The target is a thioredoxin-like fold domain-containing protein from Myxococcia.

Target sequence: MLVVSFLQQGCTNTKTSTRQARVRPLRMQQPPPLPRMCSGRPKGKRLLLIFASRWCTHCHTLMEQLTRAPKKLRQYSLTPVLMWTDTKHCLGARMAGAHYPRWPFGRPTSLQQQQWGVVATPVIYLVEDKTPTLRIDGAIDISTLFHVIQRTSPR

The binder is an antibody Fv, with residues numbered sequentially along each of its heavy and light chains.

Starting design: VH: EVQLVQSGAEVKKPGESLKISCQAFGYNFAGFYIEWIRQMPGQGLEWIGLIFPFALSSNYNENFKGQATLSADKSSSTAYLQWSSLKASDTAMYFCARLEFDEDTNTIKTYWGQGTMVTVSS VL: DVVMTQTPLSLPVTPGEPASISCTSGQSIVDIDGDTYLHWYLQKPGQSPKLLIYKVSNRASGVPDRFSGSGSGTDFTLKISRVEAEDVGVYFCSQFNGGPNTFGQGTKLEIK

Predicted structure:
């Protein structure tokens, strides 16, 4: 089967997003369940939950860097999980990430995006044993990302 | 009208490299994957890989990593397949293709280039 | 990779008679939405492959209604209710639900 292409111009990466990442430690009393998965349930105890959109340059830059850093992902026991905010079907979500590794992926509904507070992309959560412990909004490179994770949740 | 036009047939010797093109017309080139598929004479289809021109990023069939390289030039709306160190067994028809999935209607269309015959003779 | 197996590999048919081609996946290719990204292509002699059936049972634009697809899970079938001379070619199934795209070996349909 051929990879599906995208024509929609509904990118959520607006100029209201800062150029610099915002890092927020989290105190969620009742976290929402994981958004809708199109793949199987993610394995591992530390998930890097990435809310992305197909036309988000910062999202693609981060995911390309993660693609080239599998040793660091294993070192920090991180499993990337891609959440495609601008797809209506799992085929669309699968196509959105077809050029990335076979990471777990999903397509969060509008309600799930609202529950996870996703208005613009990228939004990144560190989820440890089902509990979100860190939220990052906006553009971030992987060296800064790993540094922030290590500082917030040391191994 | 959406159209994919490939470069012409090539005759090569073992050890030579290959670069074939696939020029896109009638749509926003950057927004769609280009896939590459080959077909050896009298045989089935082998998926080589894909490129997403917006991100200039590719994914490959493991069997062809190290041999195949996909690239794109957004300004000319052209995708390229490069193949290093050809062998006689690389003799095949090479196709570029694009699949369109309409999220609103949940429908699929496909578009294929005409194919580029590559003959590698020793 | 998901292995796709077609049977038969060669299918001689008398014009006007039905034809049936089987495609079996090595594992389930149904996604969580219940969709199955199993497609059928026809490659006529000297031509590029063309989409015939998508998502198991949906005919592509311009495909005659004598072509139908069915199946679920791992077992899929393409049927031609009355074969015509223009149906000659190689039929491929394909999937995109478990890793890279993979194709069946092809079924060569010939007029006997």
């Amino acid at each position: 089967m051929l990879v599906v292409s995208f024509l929609q111009q509904g990118c959520t990466n607006t100029k209201t997003s800062t150029r610099q990442a915002r890092v927020r430690p989290l105190r969620m009393q009742q976290p929402p369940p994981l958004p809708r998965m199109c793949s199987g349930r993610p394995k591992g105890k530390r998930l890097l939950l990435i809310f992305a959109s197909r036309w988000c340059t910062h999202c693609h830059t981060l995911m390309e860097q993660l693609t080239r850093a599998p040793k660091k992902l294993r070192q920090y026991s991180l499993t990337p999980v891609l959440m495609w905010t601008d797809t209506k079907h799992c085929l669309g979500a699968r196509m959105a990430g077809a050029h990335y590794p076979r990471w777990p992926f999903g397509r969060p509904t509008s309600l799930q995006q609202q529950q996870w507070g996703v208005v613009a992309t990228p939004v990144i959560y560190l989820v440890e044993d089902k509990t979100p412990t860190l939220r990052i909004d906006g553009a971030i490179d992987i060296s800064t990302l790993f540094h922030v994770i290590q500082r917030t949740s040391p191994r | 009208e959406v159209q994919l036009v490939q470069s012409g047939a090539e005759v090569k010797k073992p050890g030579e490299s290959l670069k074939i093109s696939c020029q896109a017309f009638g749509y926003n080139f950057a927004g769609f994957y280009i896939e590459w598929i080959r077909q050896m004479p009298g045989q089935g289809l082998e998926w080589i890989g894909l490129i997403f021109p917006f991100a200039l990023s590719s994914n490959y069939n493991e069997n062809f990593k190290g041999q195949a390289t996909l690239s794109a030039d957004k300004s000319s709306s052209t995708a390229y397949l490069q193949w290093s160190s050809l062998k006689a067994s690389d003799t095949a028809m090479y196709f570029c293709a694009r699949l369109e999935f309409d999220e609103d209607t949940n429908t699929i269309k496909t578009y294929w280039g005409q194919g580029t015959m590559v003959t590698v003779s020793s | 990779d998901v292995v796709m197996t077609q049977t038969p590999l060669s299918l001689p048919v008398t014009p006007g008679e039905p034809a049936s081609i089987s495609c079996t996946s090595g594992q389930s290719i149904v996604d969580i939405d219940g969709d199955t990204y199993l497609h059928w292509y026809l490659q006529k002699p000297g031509q590029s492959p063309k989409l015939l059936i998508y998502k198991v049972s949906n005919r592509a634009s311009g495909v005659p209604d004598r072509f139908s697809g069915s199946g679920s899970g791992t077992d899929f079938t393409l049927k031609i209710s009355r074969v015509e001379a223009e149906d000659v070619g190689v039929y491929f199934c394909s999937q995109f639900n478990g890793g890279p795209n993979t194709f069946g070996q092809g079924t060569k349909l010939e007029i006997k």

The target's site centres on the stretch from T87 to H99, much of it helical. It also takes in R36 to C38, R54 to T57, H60, E64, R102 and R107. All structures and binding outcomes described here come from computation, not experiment.

Problem: Trial 1 makes heavy G31->D in CDR-H1. How does it compare with the starting design?

Solution: Predicted affinity rises, and this design becomes the current lead. Glycine only grazes target W55, whereas aspartate rests against it, and heavy S57 also gains contact with target E64. Giving the tryptophan a side chain to lean on is a plausible source of the gain.

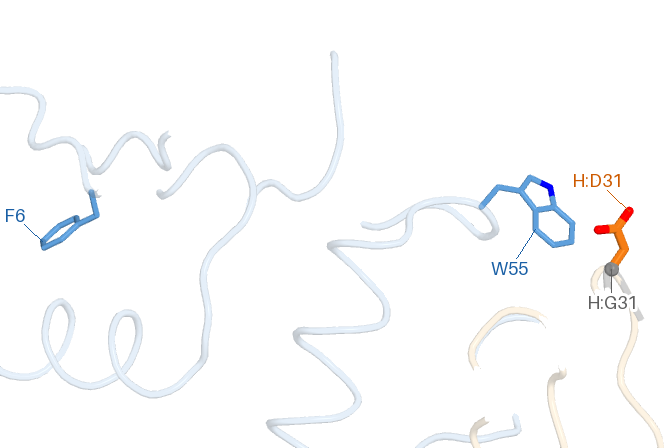
Heavy G31->D near target F6 and W55, with the old residue in gray, the new one in orange and the target in blue. Throughout, dashed lines are the polar contacts of just the one model drawn; the text counts only contacts that most of the models share.

Problem: Trial 2 combines light D33->E in CDR-L1 with light G99->F in CDR-L3. What is the effect?

Solution: The pair scores level with the current lead and is not kept. Glutamate preserves the salt bridges to target R36 and R107 but loses the hydrogen bond to the C90 backbone. Phenylalanine adds contact with target A98, and its backbone bonds to R102. The mutations may offset each other, or each may matter little.

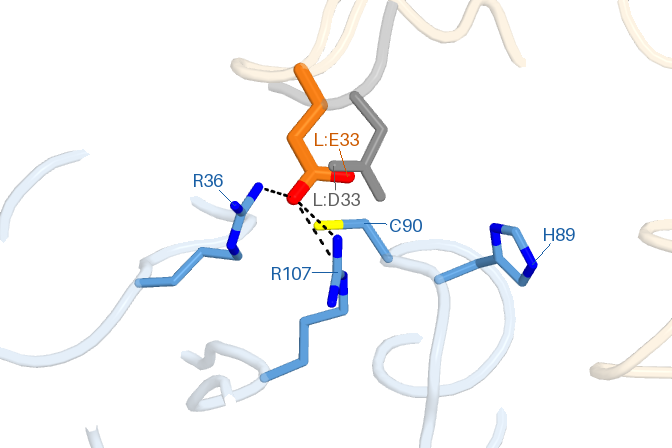
Light D33->E with target R36, H89, C90 and R107.

Problem: What happens in trial 3, when heavy S57->G removes a side chain from CDR-H2?

Solution: The mutant outperforms the current lead in silico and replaces it. Serine hydrogen-bonds to target E64 and H99, while glycine hardly reaches either, so the lost contacts do not explain the gain. Glycine may relieve crowding or allow a backbone shape that suits the loop.

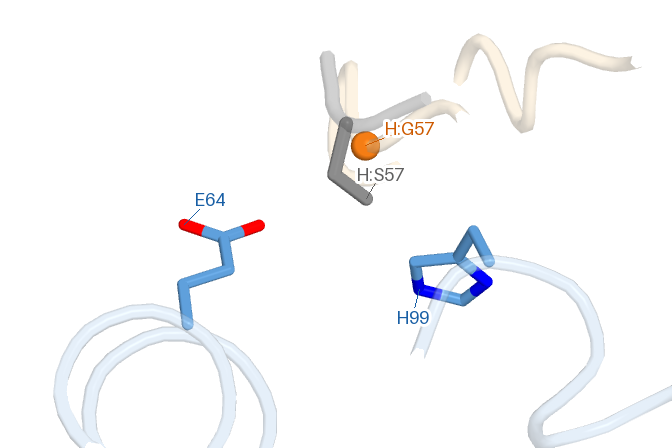
Heavy S57->G with target E64 and H99.

Problem: Trial 4 puts an aromatic ring into CDR-H3 with heavy L99->F. Does the prediction move?

Solution: It is essentially unchanged, and leucine stays. Both hydrophobic side chains lie against target M95, so the larger ring finds no new partner. Light Y37 also loses its hydrogen bond to the backbone of target L91.

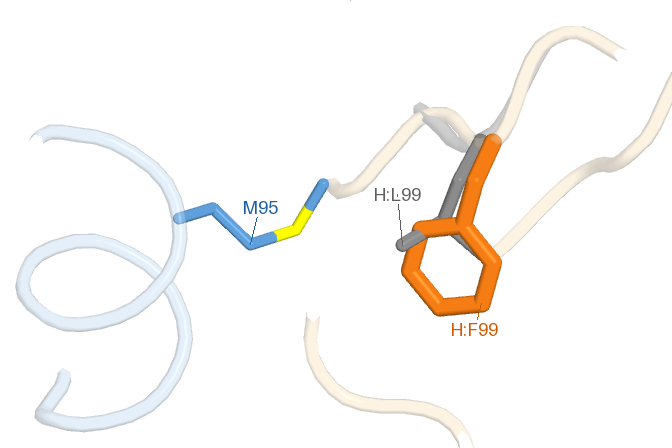
Heavy L99->F beside target M95.

Problem: How does light P100->R, in CDR-L3, fare in trial 5?

Solution: Predicted affinity falls sharply, and the mutation is dropped. Proline only brushes target R102, and arginine finds no stable partner. Elsewhere, heavy Y33 loses its contact with target M95 and its bond to the A96 backbone, and heavy L50 leaves A98. New contacts, including a salt bridge from light D31 to target R94, do not compensate. Proline probably supports the loop's shape, and a positive charge may also suit this arginine-rich region poorly.

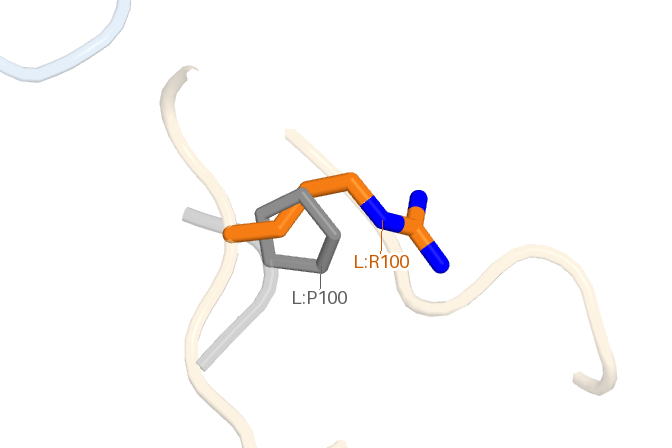
Light P100->R, with the old binder laid onto the new pose and no target residue near enough to draw.

Problem: Trial 6 tests light N97->M in CDR-L3. What does a longer, nonpolar side chain do here?

Solution: The calculation shows no real preference, so asparagine remains. It sits at the fringe of target R94 and R102, whereas methionine lies along R94 and bonds to it through its own backbone. Closer contact with this arginine is evidently not enough for a predicted gain.

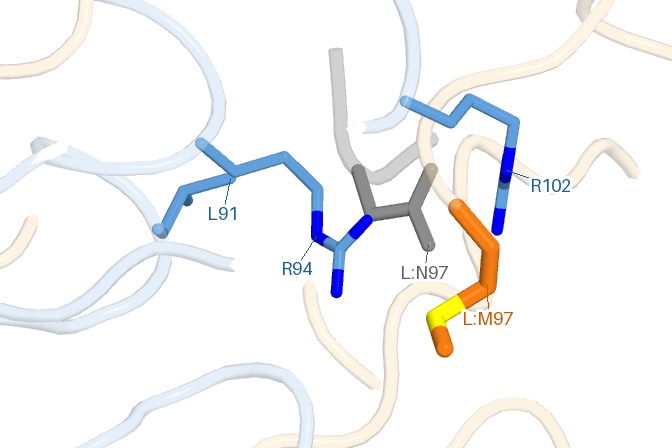
Light N97->M with target L91, R94 and R102.

Problem: Trial 7 pairs heavy S58->T in CDR-H2 with light D33->E. How do they do together?

Solution: They are predicted to improve binding, and both enter the current lead. Threonine, like serine, makes only glancing contact with target H99. Glutamate keeps the salt bridges to R36 and R107 and, this time, the bond to the C90 backbone. Heavy N59 and light D31 lose some target contacts, so the contacts offer no clear reason for the gain. Neither mutation is tested alone, and neither can take the credit.

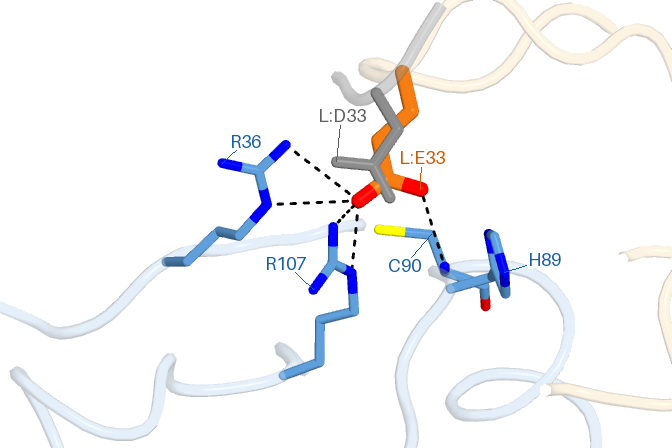
Light D33->E among target R36, H89, C90 and R107.

Problem: In trial 8, heavy F101->Y adds a hydroxyl to a CDR-H3 ring. What follows?

Solution: The design scores about even with the current lead and is set aside. Tyrosine still covers target L91, G92 and M95, but loses H89, and its hydroxyl makes no hydrogen bond to the target. Heavy F52 gains contact with target W55, while heavy D31 and E103 each lose a hydrogen bond. This largely nonpolar patch seems to tolerate the hydroxyl without rewarding it.

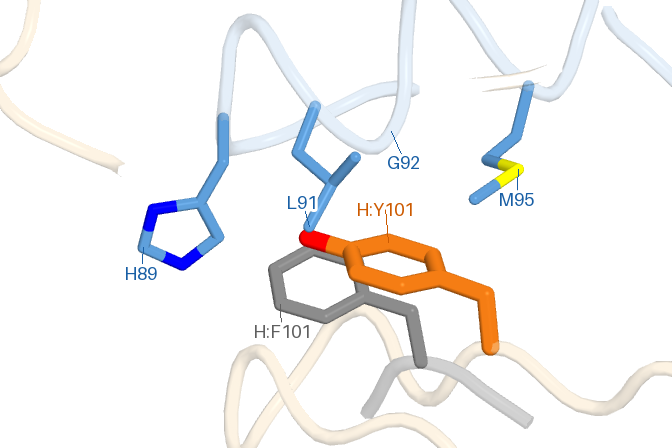
Heavy F101->Y with target H89, L91, G92 and M95.

Problem: Trial 9 introduces serines through heavy D31->S and light N97->S. Which way does the prediction go?

Solution: The pair underperforms in silico and is discarded. In the current lead, heavy D31 both touches target W55 and hydrogen-bonds to it, while serine keeps only the touch. At light 97, side-chain contact with target R94 gives way to a bond from the binder's backbone. Either shortening could be responsible.

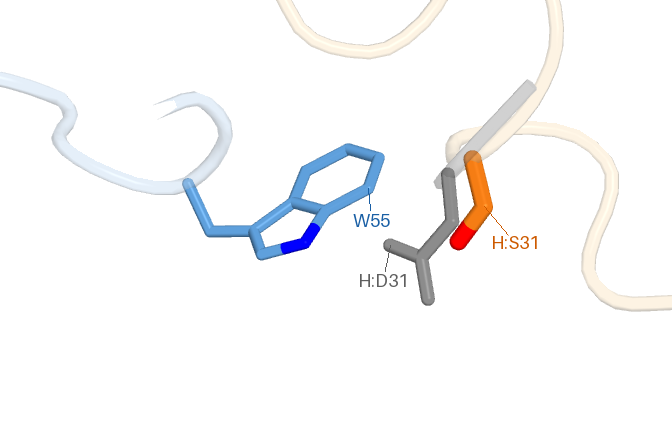
Heavy D31->S beside target W55.

Problem: What comes of trial 10, which combines heavy E103->P in CDR-H3 with light E33->S?

Solution: It is strongly disfavored by the calculation, and both glutamates stay. Heavy E103 forms a salt bridge with target R54, lies against T87 and K88, and hydrogen-bonds with the backbone of K88 and H89. Proline, with neither a charge nor a backbone NH, loses nearly all of this. Serine at light 33 gives up the salt bridges to R36 and R107 and the bond to C90. Losing acidic partners for the target's arginines probably drives the fall, though each mutation's share is unknown.

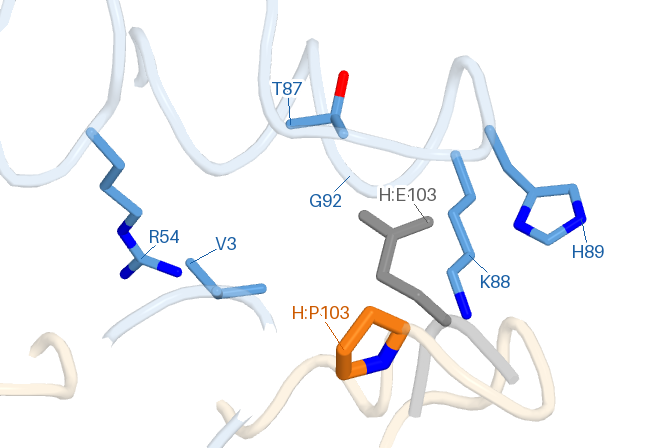
Heavy E103->P with target V3, R54, T87, K88, H89 and G92.

Problem: Trial 11 reverses a charge with heavy D31->K. Does the sign matter?

Solution: Predicted affinity holds roughly steady, and aspartate is retained. Lysine still rests on target W55, though without the hydrogen bond. Neither that bond nor the negative charge appears essential, which suggests that contact with the tryptophan matters more. It also cautions against blaming trial 9 on the missing bond alone.

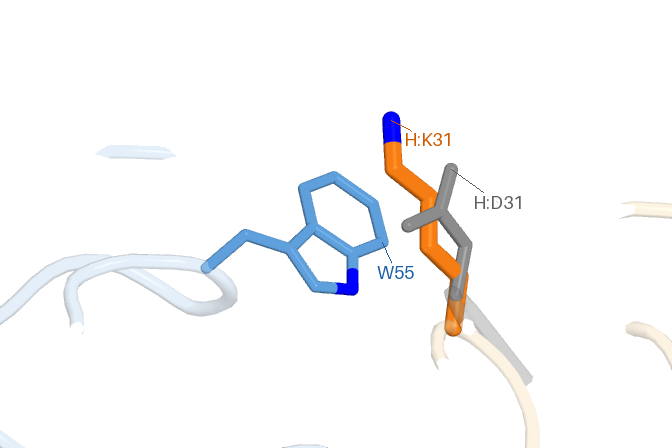
Heavy D31->K beside target W55.

Problem: Trial 12 places a long acidic side chain in CDR-H2 with heavy G57->E. How does it rank?

Solution: It scores below the current lead and is not adopted. Where glycine makes almost no contact, glutamate hydrogen-bonds to target H60, H99 and Y100. It also brings a negative charge close to target E64. That repulsion, or the loss of glycine's compactness and flexibility, may outweigh the new bonds.

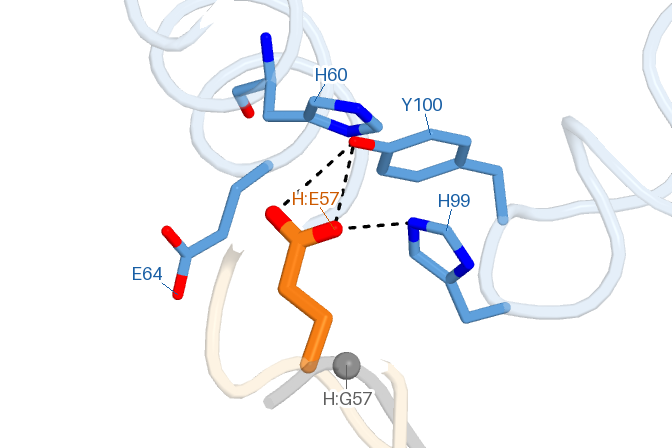
Heavy G57->E with target H60, E64, H99 and Y100.

Problem: How does the shorter acid compare when trial 13 makes heavy G57->D?

Solution: It is predicted to impair binding severely, so glycine stays. Aspartate hydrogen-bonds to target H60 and H99 and presses against H99, contacts that do not explain so large a fall. It shows no close approach to E64, so that repulsion is unlikely to be the whole story at this position. A need for glycine's small size or backbone freedom would fit serine and both acids.

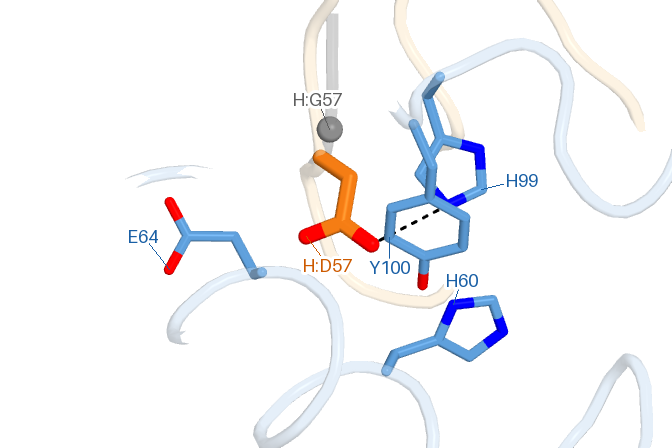
Heavy G57->D with target H60, E64, H99 and Y100.

Problem: Trial 14 changes aromatic residues with heavy Y33->L in CDR-H1 and heavy F52->W in CDR-H2. What is the result?

Solution: Predicted affinity falls, and neither mutation is carried forward. Tyrosine hydrogen-bonds to target H99 and the backbone of M95, A96 and A98, while leucine keeps only nonpolar contact with M95. Tryptophan preserves the contacts with H60 and H99 and adds W55. The missing tyrosine network is the likelier cause, but the pairing leaves that unproven.

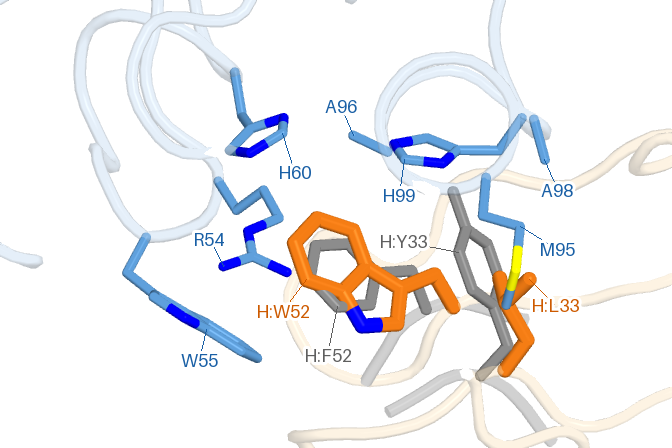
Heavy Y33->L and heavy F52->W with target R54, W55, H60, M95, A96, A98 and H99.

Problem: In trial 15, heavy G57->A and light N97->Q each add a carbon. How does the design respond?

Solution: The calculation disfavors the pair, leaving the current lead in place. Alanine gains contact with target H99. Glutamine stays against target R94 and adds bonds from its own backbone to R94 and R102. The result fits a preference for glycine at heavy 57, although glutamine could also contribute.

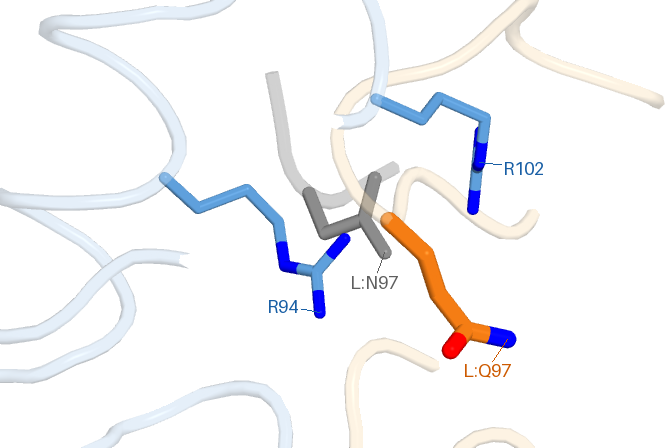
Light N97->Q with target R94 and R102, the old binder laid onto the new pose.

Problem: Trial 16 replaces a CDR-H3 ring with a branched chain through heavy F101->L. What changes?

Solution: The mutant ties approximately with the current lead and is not kept. Leucine holds on to target L91 but loses H89, G92 and M95, and heavy I108 also leaves L91. On the light chain, E33 gains closer contact with target R107 and the G99 backbone bonds to R94, which may compensate. Since phenylalanine, tyrosine and leucine all reach L91, that contact may matter more than aromaticity.

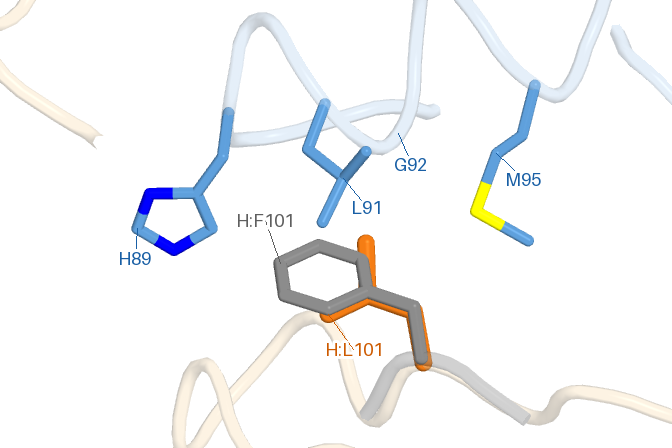
Heavy F101->L with target H89, L91, G92 and M95.

The best design overall comes from trial 7 and carries heavy G31->D, S57->G and S58->T together with light D33->E. It far outperforms the starting design in silico, and its interface is predicted with confidence.

Final design: VH: EVQLVQSGAEVKKPGESLKISCQAFGYNFADFYIEWIRQMPGQGLEWIGLIFPFALGTNYNENFKGQATLSADKSSSTAYLQWSSLKASDTAMYFCARLEFDEDTNTIKTYWGQGTMVTVSS VL: DVVMTQTPLSLPVTPGEPASISCTSGQSIVDIEGDTYLHWYLQKPGQSPKLLIYKVSNRASGVPDRFSGSGSGTDFTLKISRVEAEDVGVYFCSQFNGGPNTFGQGTKLEIK

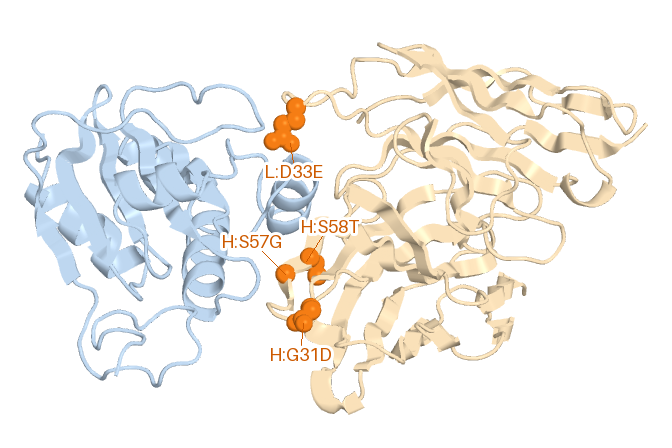
The final complex, with the target in pale blue, the binder in pale orange and the side chains that differ from the start as orange spheres.

Against this target, the predictions favor acidic residues facing the basic loops: heavy E103 at R54 and light E33 at R36 and R107, accompanied by heavy D104 at K88. They favor tyrosine at heavy 33, bonding along target M95 to H99, with heavy F52 and F54 covering H60 nearby. The evidence for the glutamates and the tyrosine comes from paired mutations.

Hydrophobic side chains at heavy 99 and 101 suit target M95 and L91, with some latitude in shape. Heavy 31 does well with a side chain that reaches W55, whether aspartate or lysine. Glycine is preferred at heavy 57 and proline at light 100, and threonine at heavy 58 belongs to the best combination.

The calculations argue against acids at heavy 57, arginine at light 100 and removing the arginine-facing glutamates together. They also caution against adding contacts for their own sake, since extra hydrogen bonds here often come with unchanged or lower predicted affinity.